# Side-chain swaps in a minibinder against a Strongyloidea exoribonuclease domain protein

The target was an exoribonuclease phosphorolytic domain-containing protein from Strongyloidea, and the sequence used may represent a single domain of it. The binding site spanned an exposed β-strand, the loop after it and a neighbouring helix.

Target sequence: MLDMVVAAHIARTTSGEFVVDPRKSQITDGCSECTLALMPNQNQIVCCDIRGGHLTSTEIEELITFATEKSMKLYPVLRKALLATISMQEGSAC

Starting minibinder, 69 residues: SLEDDGPVEGFSKEQVRAIREQLRNMPRALRAAQEKVTGSPDGLLDRPVRIRFLISSRAEVSVEITPLN

Structure prediction before any mutation:
């Protein structure tokens, strides 16, 4: 069983919209960015970094909450993709 | 919705609860860290400041705070 870290990358626009996995063009002046890492097998938030923009305490809390929820929703997607990659490498067996 | 506790694929209800419980303690830690940095009831900051606080023994949150007032 693999020990995974799942990271969600979120932008919060000046209008308060959340963009998951933003492209550079979606990150404009005044936006905030959040990166949150989760270890889903240990039910553990590992780290979180928030930068840019102008956020109140409440807005920071909302952003962290949103990023946490998205990291959980990303887990099955990333796990499936990782397992597919491992299957391609099975000839090398570790 | 803000507190939609619907099922999360790949997690048991207990796991989701454990993760969300870490978020419940975060606002207190965040506020305490912000108060140390602002140092003032009027909250005036001239430049971005980075705060750091723990939400568990191994998880650090790092936030850049930009003055808005």
């Amino acid at each position: 069983m693999l020990d995974m870290v799942v990271a969600a990358h979120i932008a919060r626009t000046t209008s308060g919209e959340f963009v998951v996995d933003p492209r550079k063009s979606q990150i404009t002046d005044g936006c905030s960015e959040c990166t949150l890492a989760l270890m889903p097998n240990q039910n553990q938030i590992v780290c979180c970094d928030i930068r840019g923009g102008h956020l109140t305490s409440t807005e920071i809390e909302e952003l962290i909450t949103f990023a946490t929820e998205k990291s959980m929703k990303l887990y099955p997607v990333l796990r499936k993709a990782l397992l597919a990659t491992i299957s391609m490498q099975e000839g090398s067996a570790c | 919705s803000l507190e939609d506790d619907g099922p999360v694929e790949g997690f048991s209800k207990e796991q989701v609860r454990a993760i969300r419980e870490q978020l419940r303690n975060m606002p207190r830690a965040l506020r305490a860290a912000q108060e140390k940095v602002t140092g003032s009831p009027d909250g005036l900051l001239d430049r971005p400041v980075r705060i750091r606080f723990l939400i568990s023994s191994r998880a650090e949150v790092s936030v850049e705070i930009t003055p808005l007032n």

Nothing was tested in an assay: the structures and all effects on binding were model predictions.

In the starting complex, the binder's N-terminal loop lay near target Met72, and its helix ran from target Asn43 towards Ser57. Its second strand paired with the target backbone at Cys48 and Ile50. A script chose the swaps, and each mutant was built from and compared with the baseline, the best design up to that point. Residues below belong to the binder unless identified as the target's.

## The N-terminal loop and first strand

Phe11→Gln ranked far worse than the starting design. From the N-terminal loop, the phenyl ring had rested against target Pro40, Met72 and Tyr75, a largely nonpolar cluster. With glutamine there, the model could not place the binder reliably. A flexible, polar amide was probably a poor substitute for a broad hydrophobic ring, and Phe11 was retained.

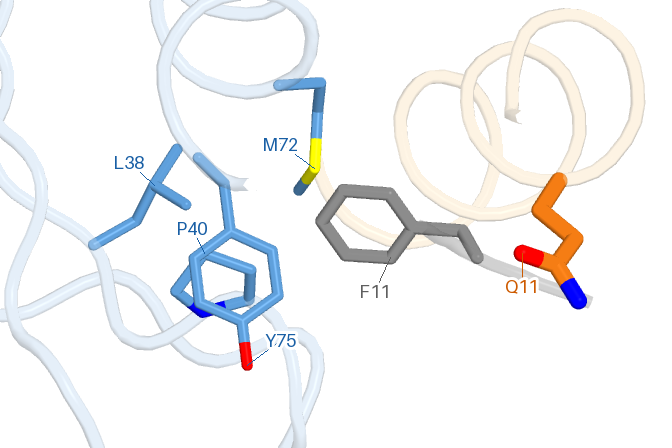
The Phe11→Gln swap, with the old side chain in gray, the new one in orange and target Leu38, Pro40, Met72 and Tyr75 in blue. In every panel, a dashed line is a polar contact in that particular model; the text counts only contacts that most of the models share.

Val8→Trp, in the same loop, underperformed in silico. Valine had contacted target Met72, whereas the indole also reached target Glu69 and Lys73. Elsewhere, Gln15 gained a hydrogen bond to the backbone of target Pro40, but Val16 left target Met72 and Arg20 lost its salt bridge to target Glu69. The larger ring may have won its extra surface at the expense of nearby interactions.

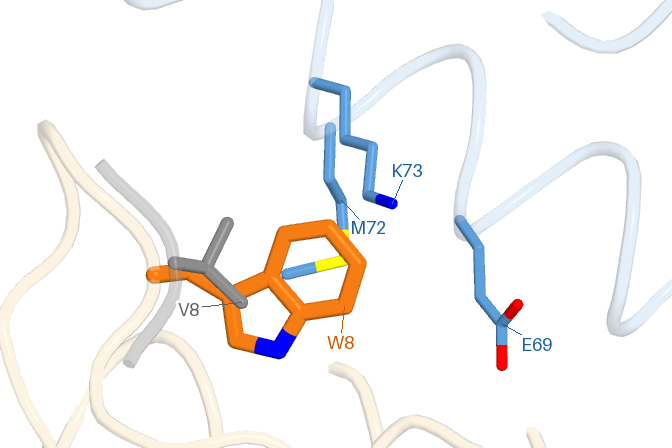
Val8→Trp beside target Glu69, Met72 and Lys73.

The double mutant Glu3→Phe and Leu54→Ile scored above the starting design and became the baseline. Neither position, in the N-terminal loop and first strand respectively, held a steady target contact before or after. The binder shifted, however: Leu23 met target Ile64, Met26 met target Cys48, and Val49 formed a backbone hydrogen bond with target Gly52, while the Arg20 salt bridge was lost. The benefit may have come from this new seating, but the contacts did not reveal which swap produced it.

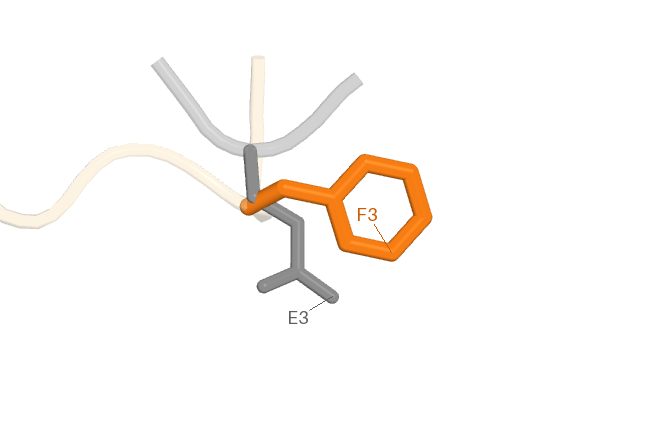
Glu3→Phe, with no target residue near enough to be drawn.

## The helix and the loops on either side

Gln34→Val, late in the helix, gave a better predicted binder and was carried forward. Gln34 had originally hydrogen-bonded to target Ser57, but in the baseline it only grazed that residue, as did valine. The gains lay elsewhere. The backbone of Pro41 bonded to target Ser57, Leu45 paired with the backbone of target His54, and Ile51 settled against target Ile50. Removing the glutamine may have let the following loop and strand sit more closely on the target.

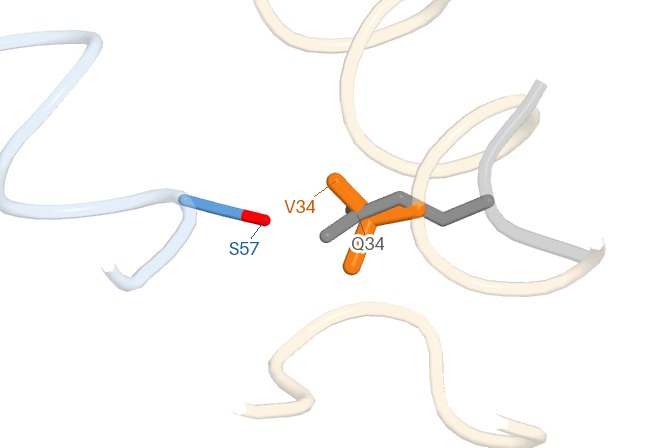
Gln34→Val next to target Ser57.

Asp46→Glu was predicted to be harmless but brought no advantage, so it was not kept. In the loop before the first strand, aspartate had brushed target His54, and glutamate made equally marginal contact with target Gly53 and His54. The swap preserved the charge and added one methylene group, evidently a minor change at such a peripheral position.

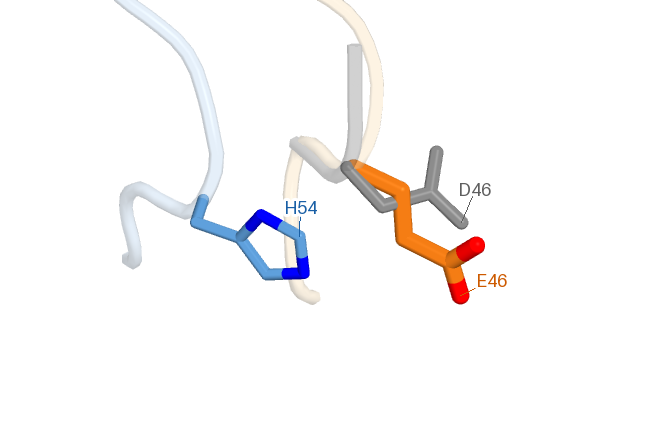
Asp46→Glu next to target His54.

Combining Leu23→Asn with Leu45→Val produced a mutant that scored far below the baseline. On the helix, Leu23 had packed against target Ile45 and Thr68. Asparagine hydrogen-bonded to target Thr65 and Thr68 but gave up the isoleucine contact. In the loop, Val45 lost the backbone hydrogen bonds that leucine had made with target His54 and Leu55. Either swap could have been responsible. Because an amide must shed water to enter an interface, its new hydrogen bonds need not repay lost hydrophobic packing.

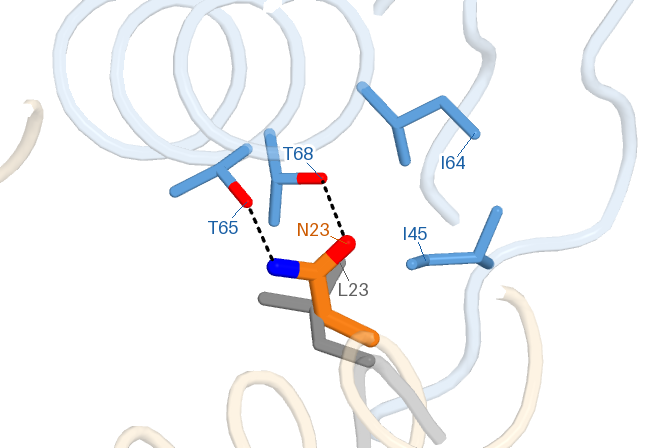
Leu23→Asn among target Ile45, Ile64, Thr65 and Thr68.

Ala18→Ser together with Arg47→Tyr was predicted to be harmful. Ala18, on the helix, had lain against target Asn43, which serine scarcely reached. Loop position 47 exchanged faint contacts with target Gly52 and Gly53 for a faint one with target Ile50. Phe11 and Ile19 also both came away from target Leu38. Serine's lower helix propensity might have loosened this end of the interface, although the two swaps were not separated.

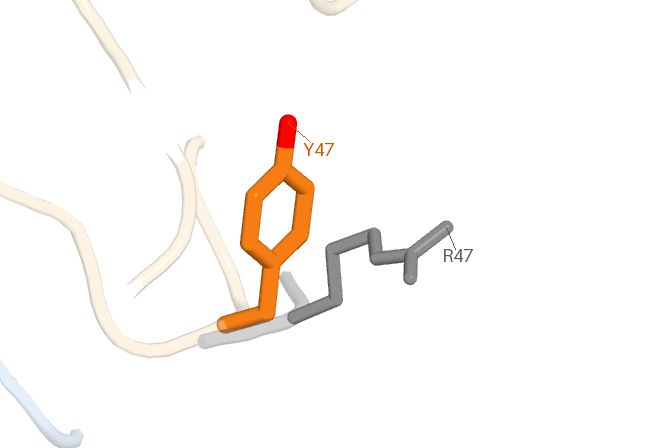
Arg47→Tyr, with the old binder laid onto the new pose and no target residue close enough to be drawn.

The mutant carrying Val8→Tyr and Gly43→Thr ranked far worse. Val8 had contacted target Met72, and Gly43 had skirted target Leu55, Thr56 and Ser57 from the loop after the helix. No dependable binding arrangement emerged for the mutant. Tyrosine may have been too bulky, as suspected for tryptophan, or the loop may have needed the backbone freedom of glycine.

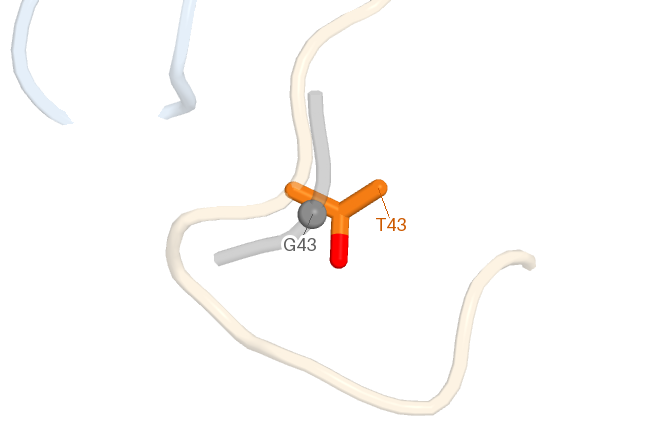
Gly43→Thr, with no target residue within drawing range.

Val34→Met scored level with the baseline, and valine stayed. The longer side chain approached target Leu55 and Thr56 as well as Ser57 without engaging any of them firmly. Two nonpolar residues of different shape thus served about equally, which argued against a closely fitted pocket at this end of the helix.

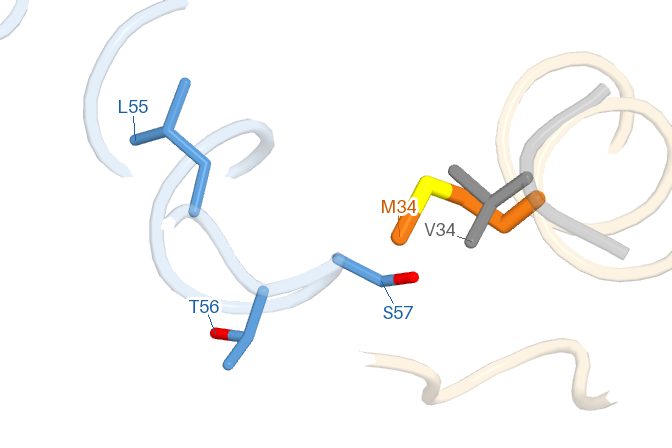
Val34→Met near target Leu55, Thr56 and Ser57.

Ile19→Arg yielded a poorer predicted binder. From the helix, isoleucine had bridged the hydrophobic side chains of target Leu38 and Met72. Arginine instead lay against target Gln42 and hydrogen-bonded to its backbone. The binder moved, and its N-terminal loop lost contacts with target Leu38, Met72 and Pro76. The charged group was probably ill suited to the nonpolar patch, and its new polar partner did not compensate.

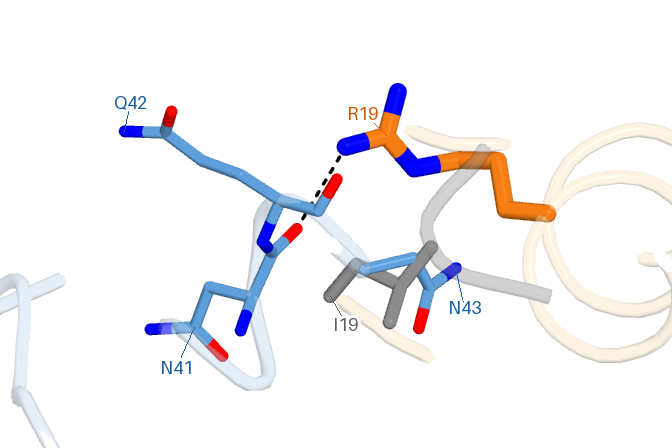
Ile19→Arg near target Asn41, Gln42 and Asn43, with the old binder laid onto the new pose.

With Val8→Asn and Asp42→Glu, the design underperformed in silico. Asn8 had no persistent target contact, leaving the interaction with target Met72 unreplaced, and Phe11 and Ile19 withdrew from target Leu38. In the loop after the helix, Glu42 hydrogen-bonded to target Ser57 and Thr58, where aspartate had only skimmed the surface. Lost nonpolar packing seemed the likelier cause, in keeping with the other replacements of Val8, but neither swap was tested alone.

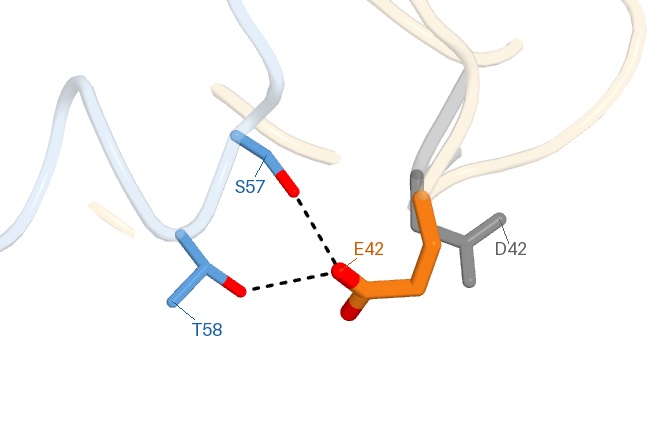
Asp42→Glu beside target Ser57 and Thr58.

## The strand pairing and the surfaces around it

Ile51→Tyr left the ranking essentially unchanged and was not adopted. Both residues made the first strand's backbone hydrogen bond with target Ile50, and both packed against target Ile50 and Ile60. The adjacent loop rearranged, with Leu45 losing its bond to target His54. The position appeared to have room for an aromatic ring that preserved the strand pairing and hydrophobic cover.

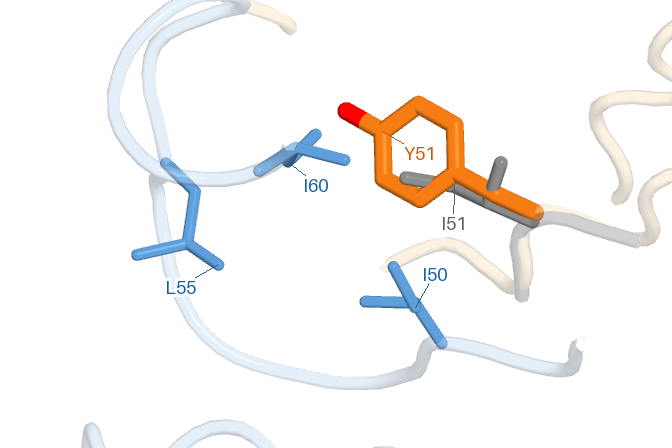
Ile51→Tyr among target Ile50, Leu55 and Ile60.

Leu44→Tyr paired with Ser56→Tyr scored about the same as the baseline, which was retained. Tyr44 kept the loop's packing against target His54 and Leu55 and added a hydrogen bond to the histidine. On the first strand, Tyr56 had no steady target contact, and the backbone bonds from positions 55 and 56 to target Gln44 disappeared. A gain and a loss may have cancelled, or both may have mattered little.

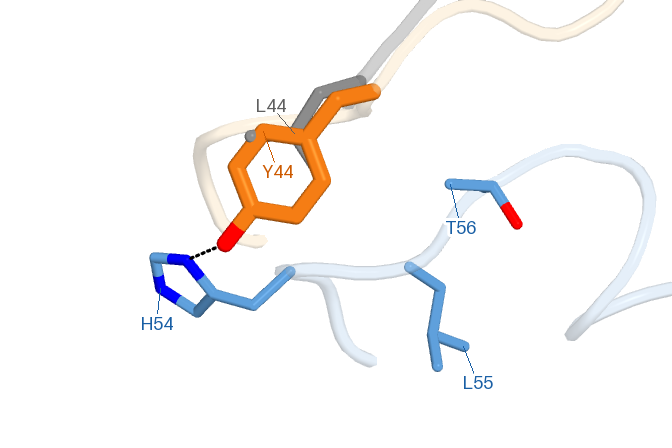
Leu44→Tyr beside target His54, Leu55 and Thr56.

The combination of Gln15→Val and Phe53→Met ranked worse. Early in the helix, Gln15 had hydrogen-bonded to target Asn43 and the backbone of target Pro40. Valine, which has no polar side-chain atoms, kept only the packing against that asparagine. On the strand, Met53 reproduced phenylalanine's backbone bond to target Cys48 and its contacts with target Cys48 and Ile64. The missing amide bonds offered the more direct explanation, although a cost from removing the ring could not be excluded.

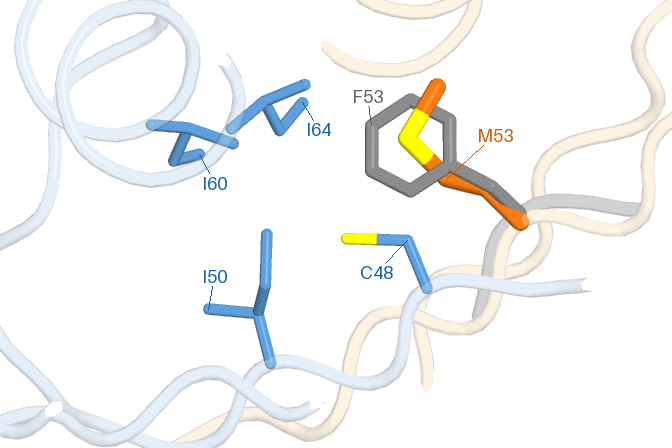
Phe53→Met among target Cys48, Ile50, Ile60 and Ile64.

Phe3→Trp was predicted to be neutral, and phenylalanine remained. Although initially clear of the target, Phe3 rested on target Thr65 in this baseline, and tryptophan did the same. The larger ring found no additional partner, suggesting that extra aromatic surface went unused in this part of the N-terminal loop.

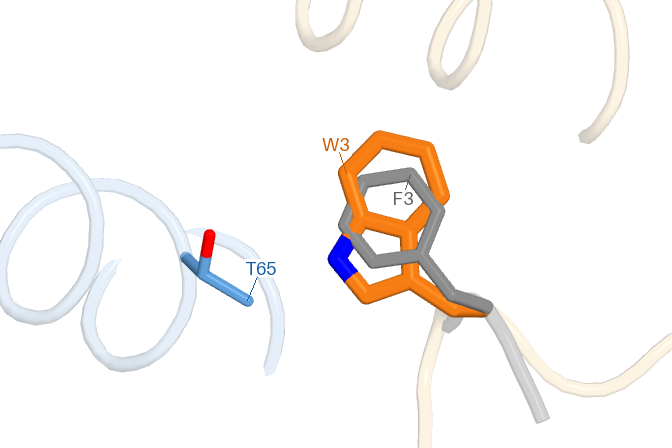
Phe3→Trp next to target Thr65.

Met26→Gln with Arg52→Pro made a far poorer predicted binder. Met26 had reached from the helix to target Cys48 and Ile64, while Arg52, on the first strand, had made only glancing contact with target Cys48. The mutant could not be positioned with confidence. Glutamine brought a polar group to a hydrophobic contact. Proline, which lacks an amide hydrogen and restricts the backbone, may have distorted the strand between the pairing residues Ile51 and Phe53. Either change could have sufficed.

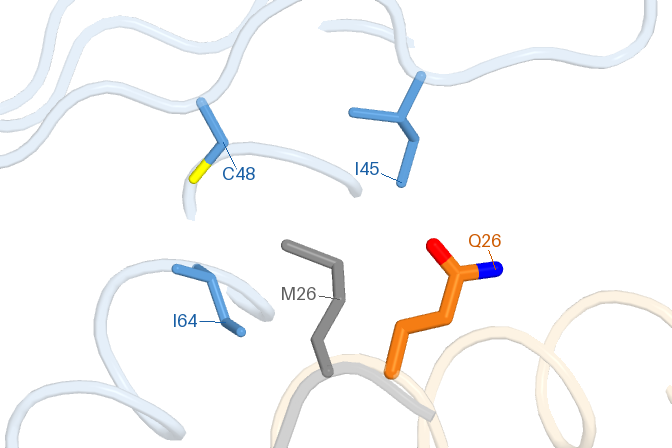
Met26→Gln near target Ile45, Cys48 and Ile64, with the mutant laid onto the earlier design's pose.

## The polar margins of the site

Arg50→Ile ranked alongside the baseline and was not carried forward. On the first strand, arginine had formed a salt bridge with target Asp49 and lain against target Arg51. Isoleucine lost the bridge and only brushed target Ile50 and Arg51. The ion pair apparently contributed little overall, perhaps because the neighbouring positive charge offset its attraction.

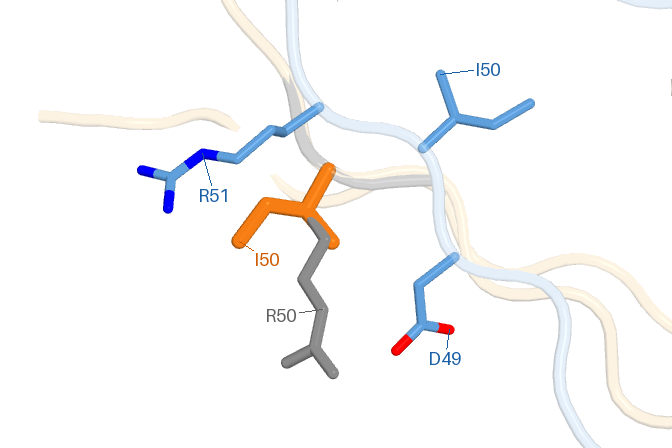
Arg50→Ile beside target Asp49, Ile50 and Arg51.

Pro27→Asn outperformed the baseline in silico and replaced it. Both residues sat against target Glu61, so the direct contact did not explain the difference. Nearby, Gln22 and Met26 gained packing against target Ile45, and Arg31 reached target Ser57. Some interactions were lost, including that of Met26 with target Ile64. Proline interrupts a helix's internal hydrogen bonding, and its removal may have allowed the helix to settle more favorably.

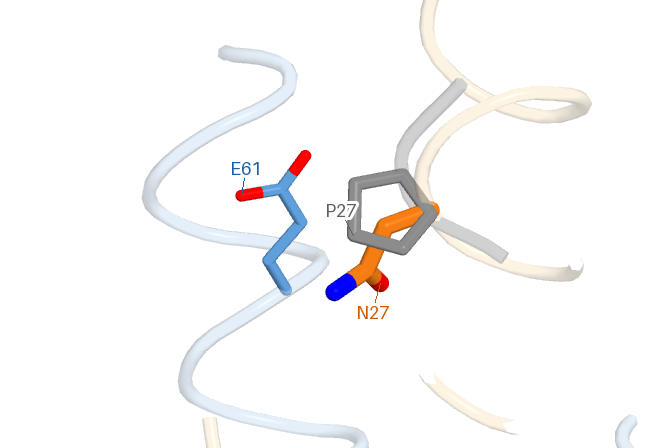
Pro27→Asn next to target Glu61.

Arg58→Lys scored neither above nor below the new baseline to any clear degree, and arginine was kept. From the loop after the first strand, each residue hydrogen-bonded to the backbone of target Gln42 and lay along target Gln44. Either long, basic side chain seemed able to fill this role.

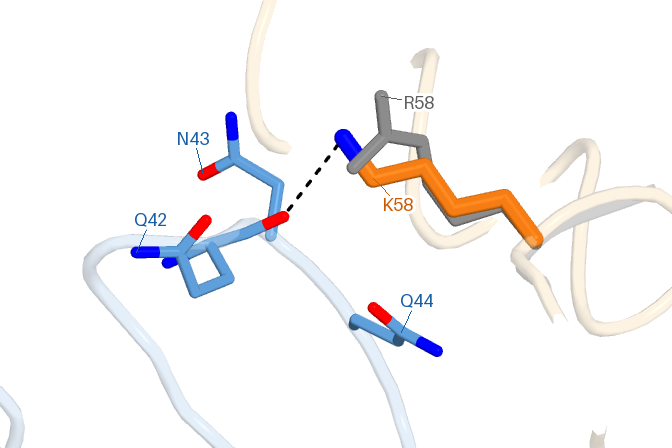
Arg58→Lys near target Gln42, Asn43 and Gln44.

## The whole interface

The best design carried Glu3→Phe, Pro27→Asn, Gln34→Val and Leu54→Ile. It ranked far better than the starting design, and its interface was predicted with confidence. The binder's first strand now paired with the target strand, a role initially held by the second.

Best design: SLFDDGPVEGFSKEQVRAIREQLRNMNRALRAAVEKVTGSPDGLLDRPVRIRFIISSRAEVSVEITPLN

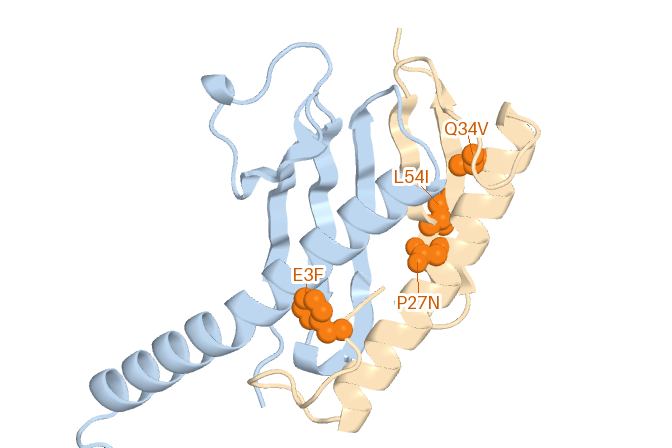
The whole final complex, with the target in pale blue, the binder in pale orange and the side chains that differ from the start as orange spheres.

The predictions favored hydrophobic cover along the target's strand and helix. This came from an aromatic ring at binder position 11 and aliphatic residues at 8 and 19 around target Met72, followed by Leu23 and Met26 over target Ile45. The evidence was clearest for positions 8, 11 and 19, which were swapped singly. Ile51 and Phe53 combined nonpolar packing with backbone pairing to target Ile50 and Cys48, and tyrosine was tolerated at 51. Leu45 and Val49 extended the backbone bonding onto the target loop, while the Gln15 amide supplied hydrogen bonds at the opposite end.

The predictions also favored asparagine over proline at helix position 27 and a nonpolar residue at 34, apparently through effects on how the binder sat. They were largely indifferent to conservative changes at 46 and 58 and to the salt bridge at 50. They argued against polar or charged residues on the hydrophobic face, even when these formed new hydrogen bonds, and against a bulky ring at position 8. On the weaker evidence of double mutants, they also discouraged replacing Gln15, Gly43 or Leu45, or placing proline in the pairing strand.